The target is the immunity protein Imm1 from Bradyrhizobium.

Target sequence: MRAQFFDRQDATNPLNETVVDGSPALRRIINDTRQRQPFLSELVGTNDRKLLLGLGSGDGCVQFSSTDGAPPYLMAVGTIEHEGGGTQEFLMGDTSTPMPRRYCLPMEKVAEIAVAFLETGERSSSVEWEEI

Starting minibinder sequence: MSVRRRRLTGSEAIDVSFLLLRQGFEPLQSLGFDPGAGSDDGDDLVQAFREAMAYIQRLLEQGSPDPALAERALRVARDYVERAREALRR

Predicted starting complex, target first:
């Protein structure tokens, strides 16, 4: 499947509208953004589905939803249990968005989930998903 | 593949409420919904967003919210998402 990338923190990012059709293109975007403060982005599919991707430094996150913005919003659950909870903040526009650690993932897992979405149009079966 | 709606802790619920509220507002802005162009519908949704955001931000600042307040925050955010979606259908 072909998808488009959108940076939700920086509307002037030259990567915006870049076509992403597989793992190499996706991983290039992840690598190119790896040093930034954590931020939210989108990977918009051609199948009326999209991923919200937390990228940048630190851990990432993944949400699966409809392109038209309608619920349900489904969050990938992290594989590392953390009893203390806490948050990681992701920038969206000029505003910091707190994300529960429960929904934070290693960046390699974010990449794997996004590649599965590009291949199948669906959520990866390698993680649990929760509706918010 | 299964999907669950798990009970979130109070702080998790507040964080999620903030995210949901931002997501509910973004499609209206992205589709060129312009509250300043003399449309009273746009003004109502911007005001509703501001009021819900202020409520949720106050709960974030409290640090250890009552579970009942956290549940209310989720309901406020979800209700806003439904209202914003309904506006998009017009």
């Amino acid at each position: 499947m072909r998808a488009q990338f959108f940076d939700r923190q920086d509307a002037t990012n030259p990567l915006n509208e870049t076509v992403v059709d597989g793992s190499p293109a996706l991983r290039r975007i992840i690598n190119d953004t790896r040093q930034r403060q954590p931020f939210l982005s989108e990977l918009v599919g051609t199948n009326d589905r999209k991923l919200l991707l937390g990228l940048g430094s630190g851990d990432g996150c993944v949400q699966f939803s409809s392109t038209d913005g309608a619920p349900p919003y489904l969050m990938a659950v992290g594989t590392i249990e953390h009893e203390g909870g806490g948050t990681q903040e992701f920038l969206m526009g000029d505003t910091s968005t707190p994300m529960p650690r429960r929904y934070c993932l290693p960046m390699e897992k974010v990449a794997e989930i996004a590649v599965a979405f590009l291949e199948t149009g669906e959520r990866s079966s390698s993680v649990e998903w929760e509706e918010i | 593949m299964s999907v669950r709606r798990r009970r979130l802790t109070g702080s998790e619920a507040i964080d999620v409420s903030f995210l949901l509220l931002r997501q509910g507002f973004e499609p209206l802005q992205s589709l060129g919904f312009d509250p300043g162009a003399g449309s009273d519908d746009g003004d109502d949704l911007v005001q509703a967003f501001r009021e819900a955001m202020a409520y949720i931000q106050r709960l974030l600042e409290q640090g250890s919210p009552d579970p009942a307040l956290a549940e209310r925050a989720l309901r406020v955010a979800r209700d806003y998402v439904e209202r914003a979606r309904e506006a998009l259908r017009r």

All structures and binding outcomes here are computed predictions, not measurements.

## Trial 1: Position 15

The swap is Asp15Ala, in the binder's first helix, and predicted binding improves greatly over the starting design. Both side chains rest against target Pro98 and Pro100. Those nonpolar rings offer a carboxylate no partner, so alanine probably fits without the cost of burying a charge. This design becomes the baseline.

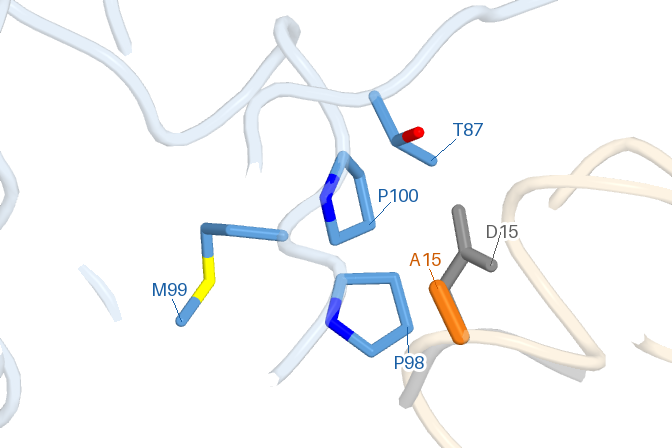
Asp15Ala beside target Pro98 and Pro100, with the old side chain gray, the new one orange and target residues blue. In every panel, a dashed line is a polar contact in that particular model; the description keeps to bonds found in a majority of the models.

## Trial 2: Positions 12, 15 and 18

Once Glu12Lys, Ala15Leu and Phe18Ser are made in helix 1, the binder is expected to grip far more loosely than the baseline. The original residues cover target Gly85, Thr95, Thr97, Pro98 and Pro100. The variant cannot be placed reliably, so its contacts are unknown.

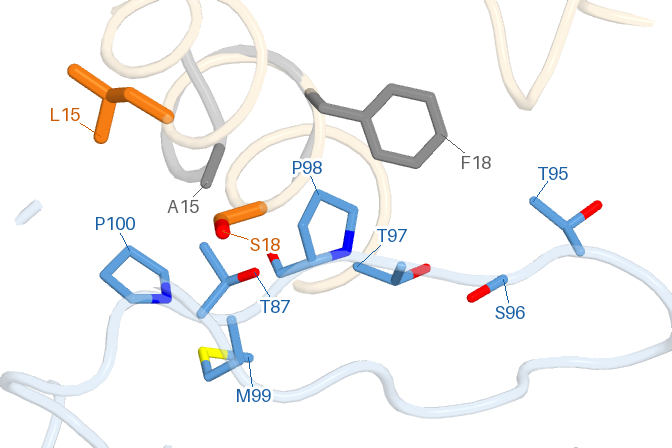
Ala15Leu and Phe18Ser along target Thr95 to Pro100.

## Trial 3: Positions 6, 18 and 20

The binder carrying Arg6Asn, Phe18Leu and Leu20Phe falls far short of the baseline in predicted binding. In the N-terminal loop, Asn6 trades contacts with target Arg102 and Glu130 for a hydrogen bond to the Glu131 backbone. In helix 1, Leu18 retains target Pro98 but loses Thr95 and Thr97, while Phe20 meets Tyr73 and Ile132 as leucine does. Reduced packing may contribute, though no swap is isolated.

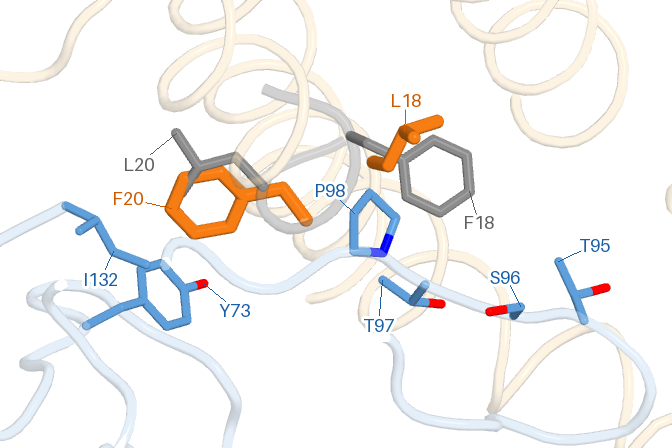
Phe18Leu and Leu20Phe with target Tyr73, Thr95, Thr97, Pro98 and Ile132.

## Trial 4: Positions 22, 60 and 85

With Arg22Thr, Leu60Met and Arg85Phe, one in each helix, predicted binding weakens relative to the baseline. Thr22 loses arginine's contacts with target Met92 and Thr95. Either residue at position 60 only grazes target Pro98, and Phe85 adds target Gly69 and Ala70 to the existing Pro71 contact. The shorter reach at position 22 is one plausible cost.

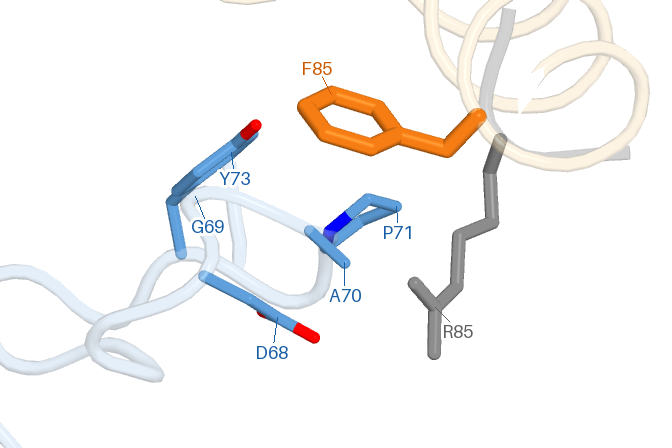
Arg85Phe near target Gly69, Ala70 and Pro71.

## Trial 5: Positions 4, 8 and 27

After Arg4Ile, Leu8Ala and Pro27Asp, the modelled grip is much looser than the baseline's. In the loop, Ile4 preserves the backbone hydrogen bond to target Glu131, while Ala8 gives up a faint contact with target Tyr103. Asp27, in helix 1, stays against target Gly69 and gains a salt bridge to Lys50. These contacts do not explain so large a drop.

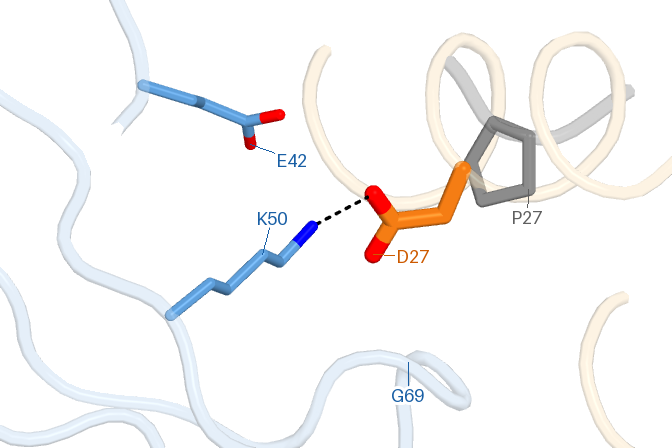
Pro27Asp near target Glu42, Lys50 and Gly69, with the old binder laid onto the new pose.

## Trial 6: Position 11

The binder carrying Ser11Thr roughly matches the baseline in predicted binding. This helix 1 serine brushes target Gly86 and Thr87, and threonine brushes only Thr87. The site seems too peripheral for an added methyl group to matter. The baseline still carries Asp15Ala alone.

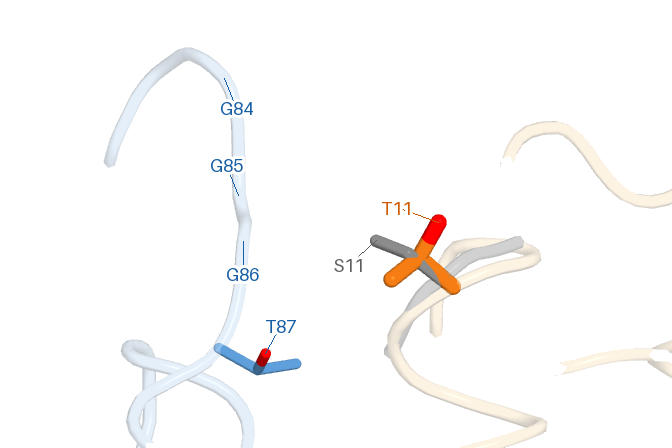
Ser11Thr beside target Gly86 and Thr87.

## Trial 7: Position 27

The swap is Pro27Val, and computed binding is weaker than the baseline's. Both residues lie against target Gly69, and binder Arg22 gains a hydrogen bond to the backbone of target Met92. The contacts give no clear reason for the decline.

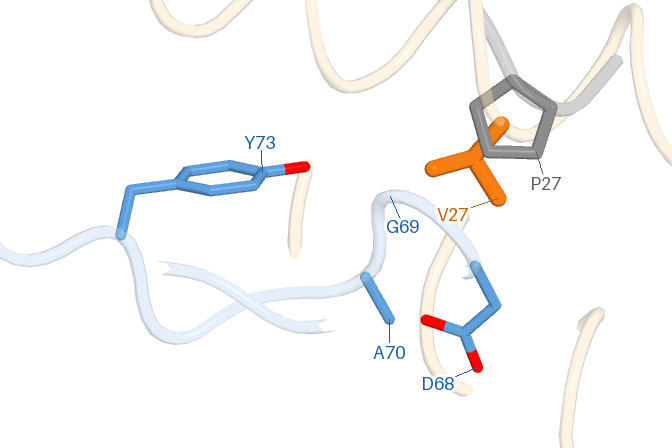
Pro27Val beside target Asp68, Gly69 and Ala70.

## Trial 8: Position 12

Once Glu12Phe is made, the binder is predicted to hold the target far more loosely than the baseline does. Glu12 sits against target Gly85 and Pro100, whereas the variant finds no dependable placement. A bulky aromatic ring may be a poor substitute for a flexible, polar side chain here.

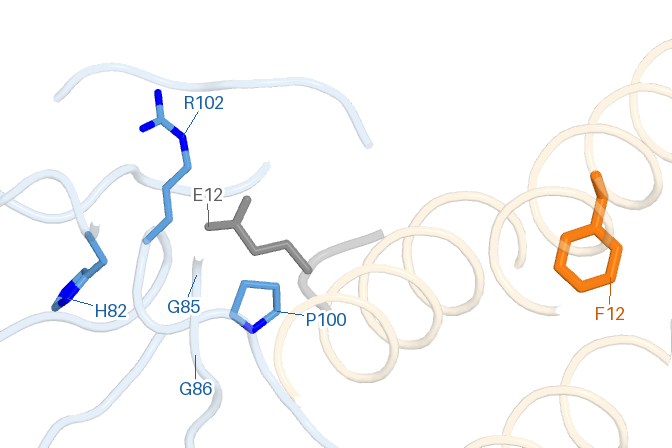
Glu12Phe near target Gly85, Pro100 and Arg102, with the variant laid onto the earlier design's pose.

## Trial 9: Positions 8, 15 and 78

The design with Leu8Phe, Ala15Val and Arg78Phe underperforms the baseline in predicted binding. Phe8 reaches target Ile132, but Phe78, in helix 3, loses arginine's hydrogen bond to that residue's backbone. Val15 adds target Thr87, while binder Val16, Phe18 and Arg22 lose target Pro100, Thr95 and Met92, respectively. The branched valine may nudge helix 1 away, although the swaps' effects cannot be separated.

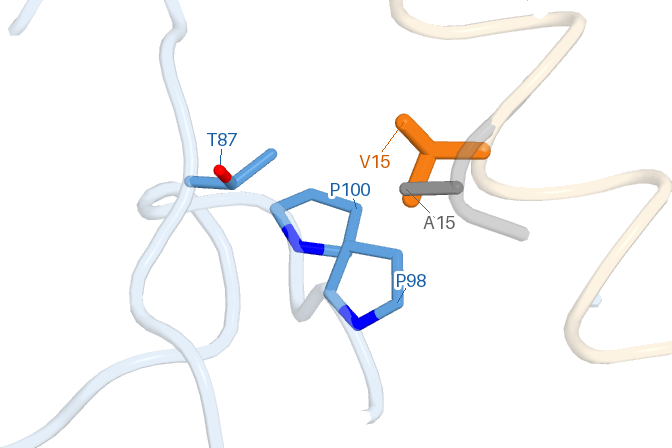
Ala15Val among target Thr87, Pro98 and Pro100.

## Trial 10: Positions 16, 78 and 85

With Val16Met, Arg78Phe and Arg85Glu, predicted binding drops far below the baseline. Met16, in helix 1, keeps target Pro100 and Ile132 and adds Met75 and Tyr103. Phe78 exchanges the hydrogen bond for packing against target Pro71, Tyr73 and Ile132, and Glu85 brings a negative charge near target Asp68. The binder shifts, and its Leu19 leaves target Met99. Repulsion and displacement may outweigh the added packing.

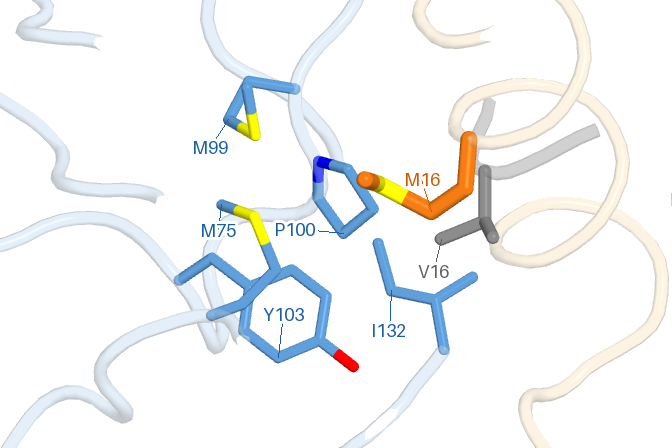
Val16Met among target Met75, Pro100, Tyr103 and Ile132.

## Trial 11: Position 81

After Val81Glu in helix 3, the expected grip is looser than the baseline's. Valine lies against target Pro71 and Tyr73, while glutamate keeps only Pro71. These rings probably suit a compact hydrophobic group better than a charge.

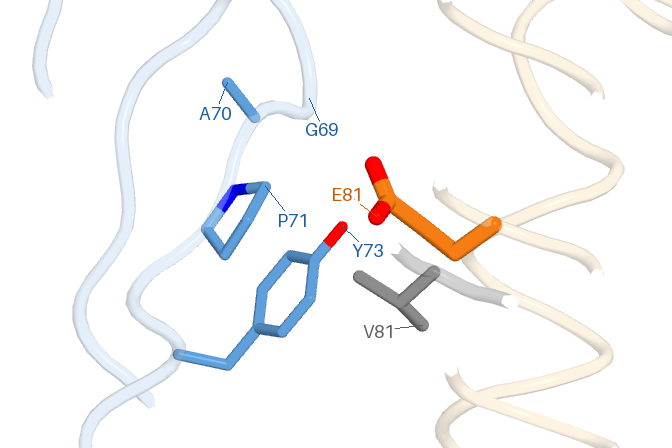
Val81Glu beside target Pro71 and Tyr73.

## Trial 12: Position 5

The binder carrying Arg5Ile trails the baseline by a wide margin in predicted binding. Arg5 lies along target Glu131 and forms a salt bridge with it. Isoleucine makes no lasting contact, and binder Arg6 also loses its packing against target Arg102. The charge pair appears to anchor the N-terminal loop.

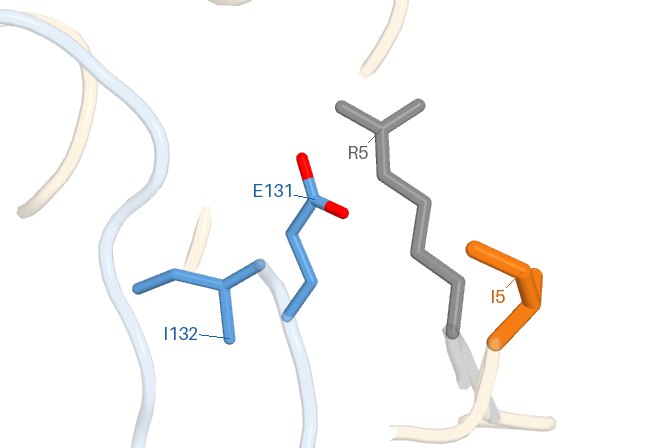
Arg5Ile beside target Glu131 and Ile132.

## Trial 13: Position 15

The swap is Ala15Leu, now on its own, and computed binding is far weaker than the baseline's. Leucine keeps target Pro98 and Pro100 and adds Thr87, but the binder moves. Its Val3 loses packing against target Glu130 and Glu131, and its Arg5 against Glu131. Leucine seems too large for the site, which fits the results of trials 2 and 9.

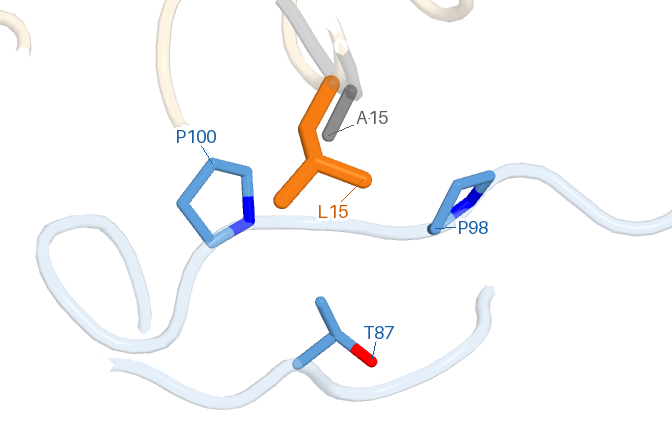
Ala15Leu among target Thr87, Pro98 and Pro100.

## Trial 14: Positions 1, 4 and 27

Once Met1Ser, Arg4Pro and Pro27His are made, the binder is predicted to grip more tightly than the baseline. Ser1 drops a marginal contact with target Arg123, and Pro4 keeps the backbone hydrogen bond to target Glu131. His27 covers target Ala70 as well as Gly69. Binder Ser30 gains a hydrogen bond to the backbone of target Asp68, and binder Arg22 now meets target Thr97.

Proline may stiffen the loop, and histidine may seat helix 1 better, but no single swap can take the credit. All three join Asp15Ala in the new baseline.

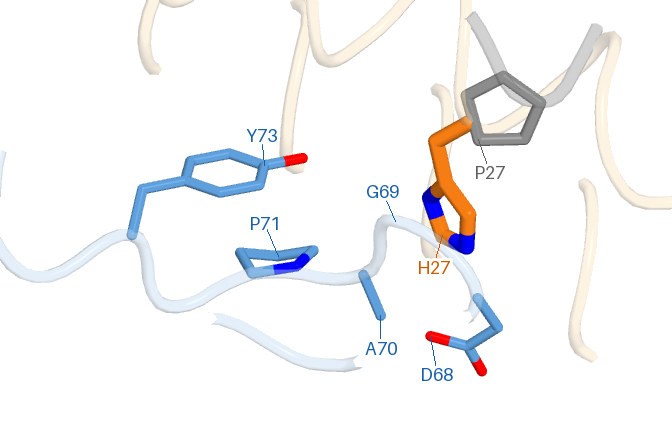
Pro27His beside target Asp68, Gly69 and Ala70.

## Trial 15: Position 22

The binder carrying Arg22Trp underperforms the new baseline in predicted binding. Arginine touches target Met92 and Thr97 and hydrogen-bonds to the latter, while tryptophan keeps only Met92. Binder Leu19 also loses target Ile132, and binder Ser30 its bond to target Asp68. A long, flexible hydrogen-bond donor seems to suit this site better than a rigid ring.

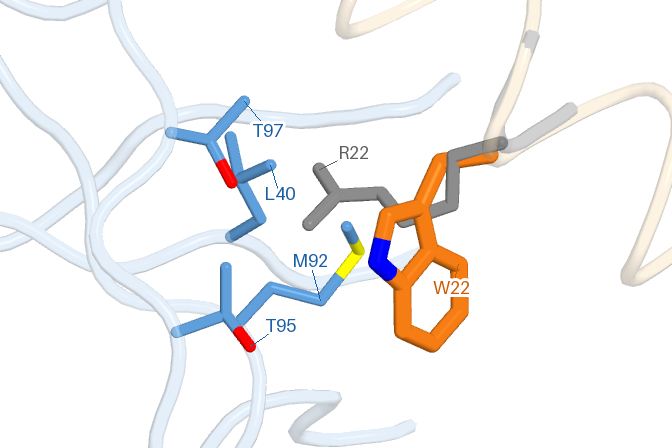
Arg22Trp near target Met92, Thr95 and Thr97.

## Trial 16: Positions 5, 7 and 23

With Arg5Ile, Arg7His and Gln23Asn, predicted binding weakens relative to the baseline. Ile5 again forfeits the salt bridge to target Glu131. Binder Val3 loses packing against target Leu74, Trp129 and Glu131, though it gains a backbone hydrogen bond to Glu131. In the same loop, the His7 backbone bonds to target Arg102, where Arg7 has no stable contact. Asn23, in helix 1, preserves glutamine's hydrogen bond to target Gln63 and its contact with Tyr73. Given trial 12, Arg5Ile is the likeliest cause.

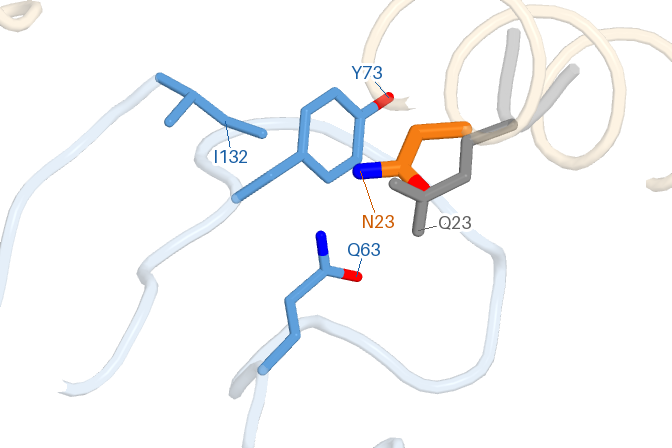
Gln23Asn beside target Gln63 and Tyr73.

## What the target wants

The best design is that of trial 14, carrying Met1Ser, Arg4Pro, Asp15Ala and Pro27His. Its interface is modelled with confidence, and it is predicted to bind far better than the start.

Final sequence: SSVPRRRLTGSEAIAVSFLLLRQGFEHLQSLGFDPGAGSDDGDDLVQAFREAMAYIQRLLEQGSPDPALAERALRVARDYVERAREALRR

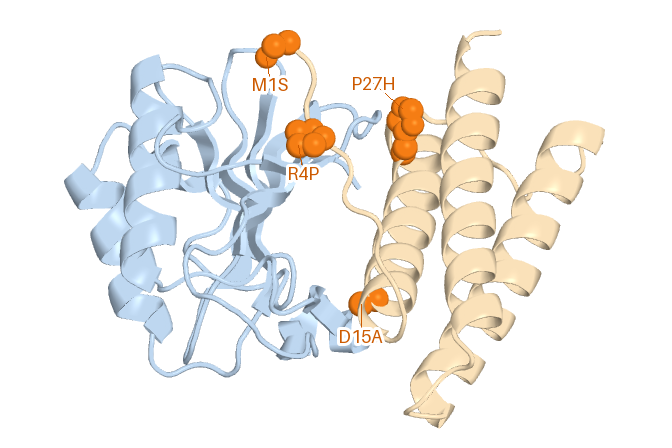
The final complex, with the target pale blue, the binder pale orange and side chains that differ from the start as orange spheres.

The predictions most clearly favor a small, uncharged residue at binder position 15, against target Pro98 and Pro100, and arginine at position 5, paired with target Glu131. Single swaps also support keeping the polar Glu12, the flexible donor Arg22 near target Thr97, and the hydrophobic Val81 against target Pro71 and Tyr73.

Combined swaps give more tentative support to the aromatic Phe18 along the target strand, Arg78 bonded to the backbone of target Ile132, and Ser1, Pro4 and His27 as a set. Nonpolar Val16, Leu19 and Leu20 gather around target Ile132, and an amide at position 23 reaches target Gln63, though none is tested alone.

The predictions disfavor bulk or negative charge at position 15, large aromatics at 12 and 22, valine at 27 and an acid at 81. They also tend to disfavor extra packing that costs an existing polar anchor or moves the binder from its seat.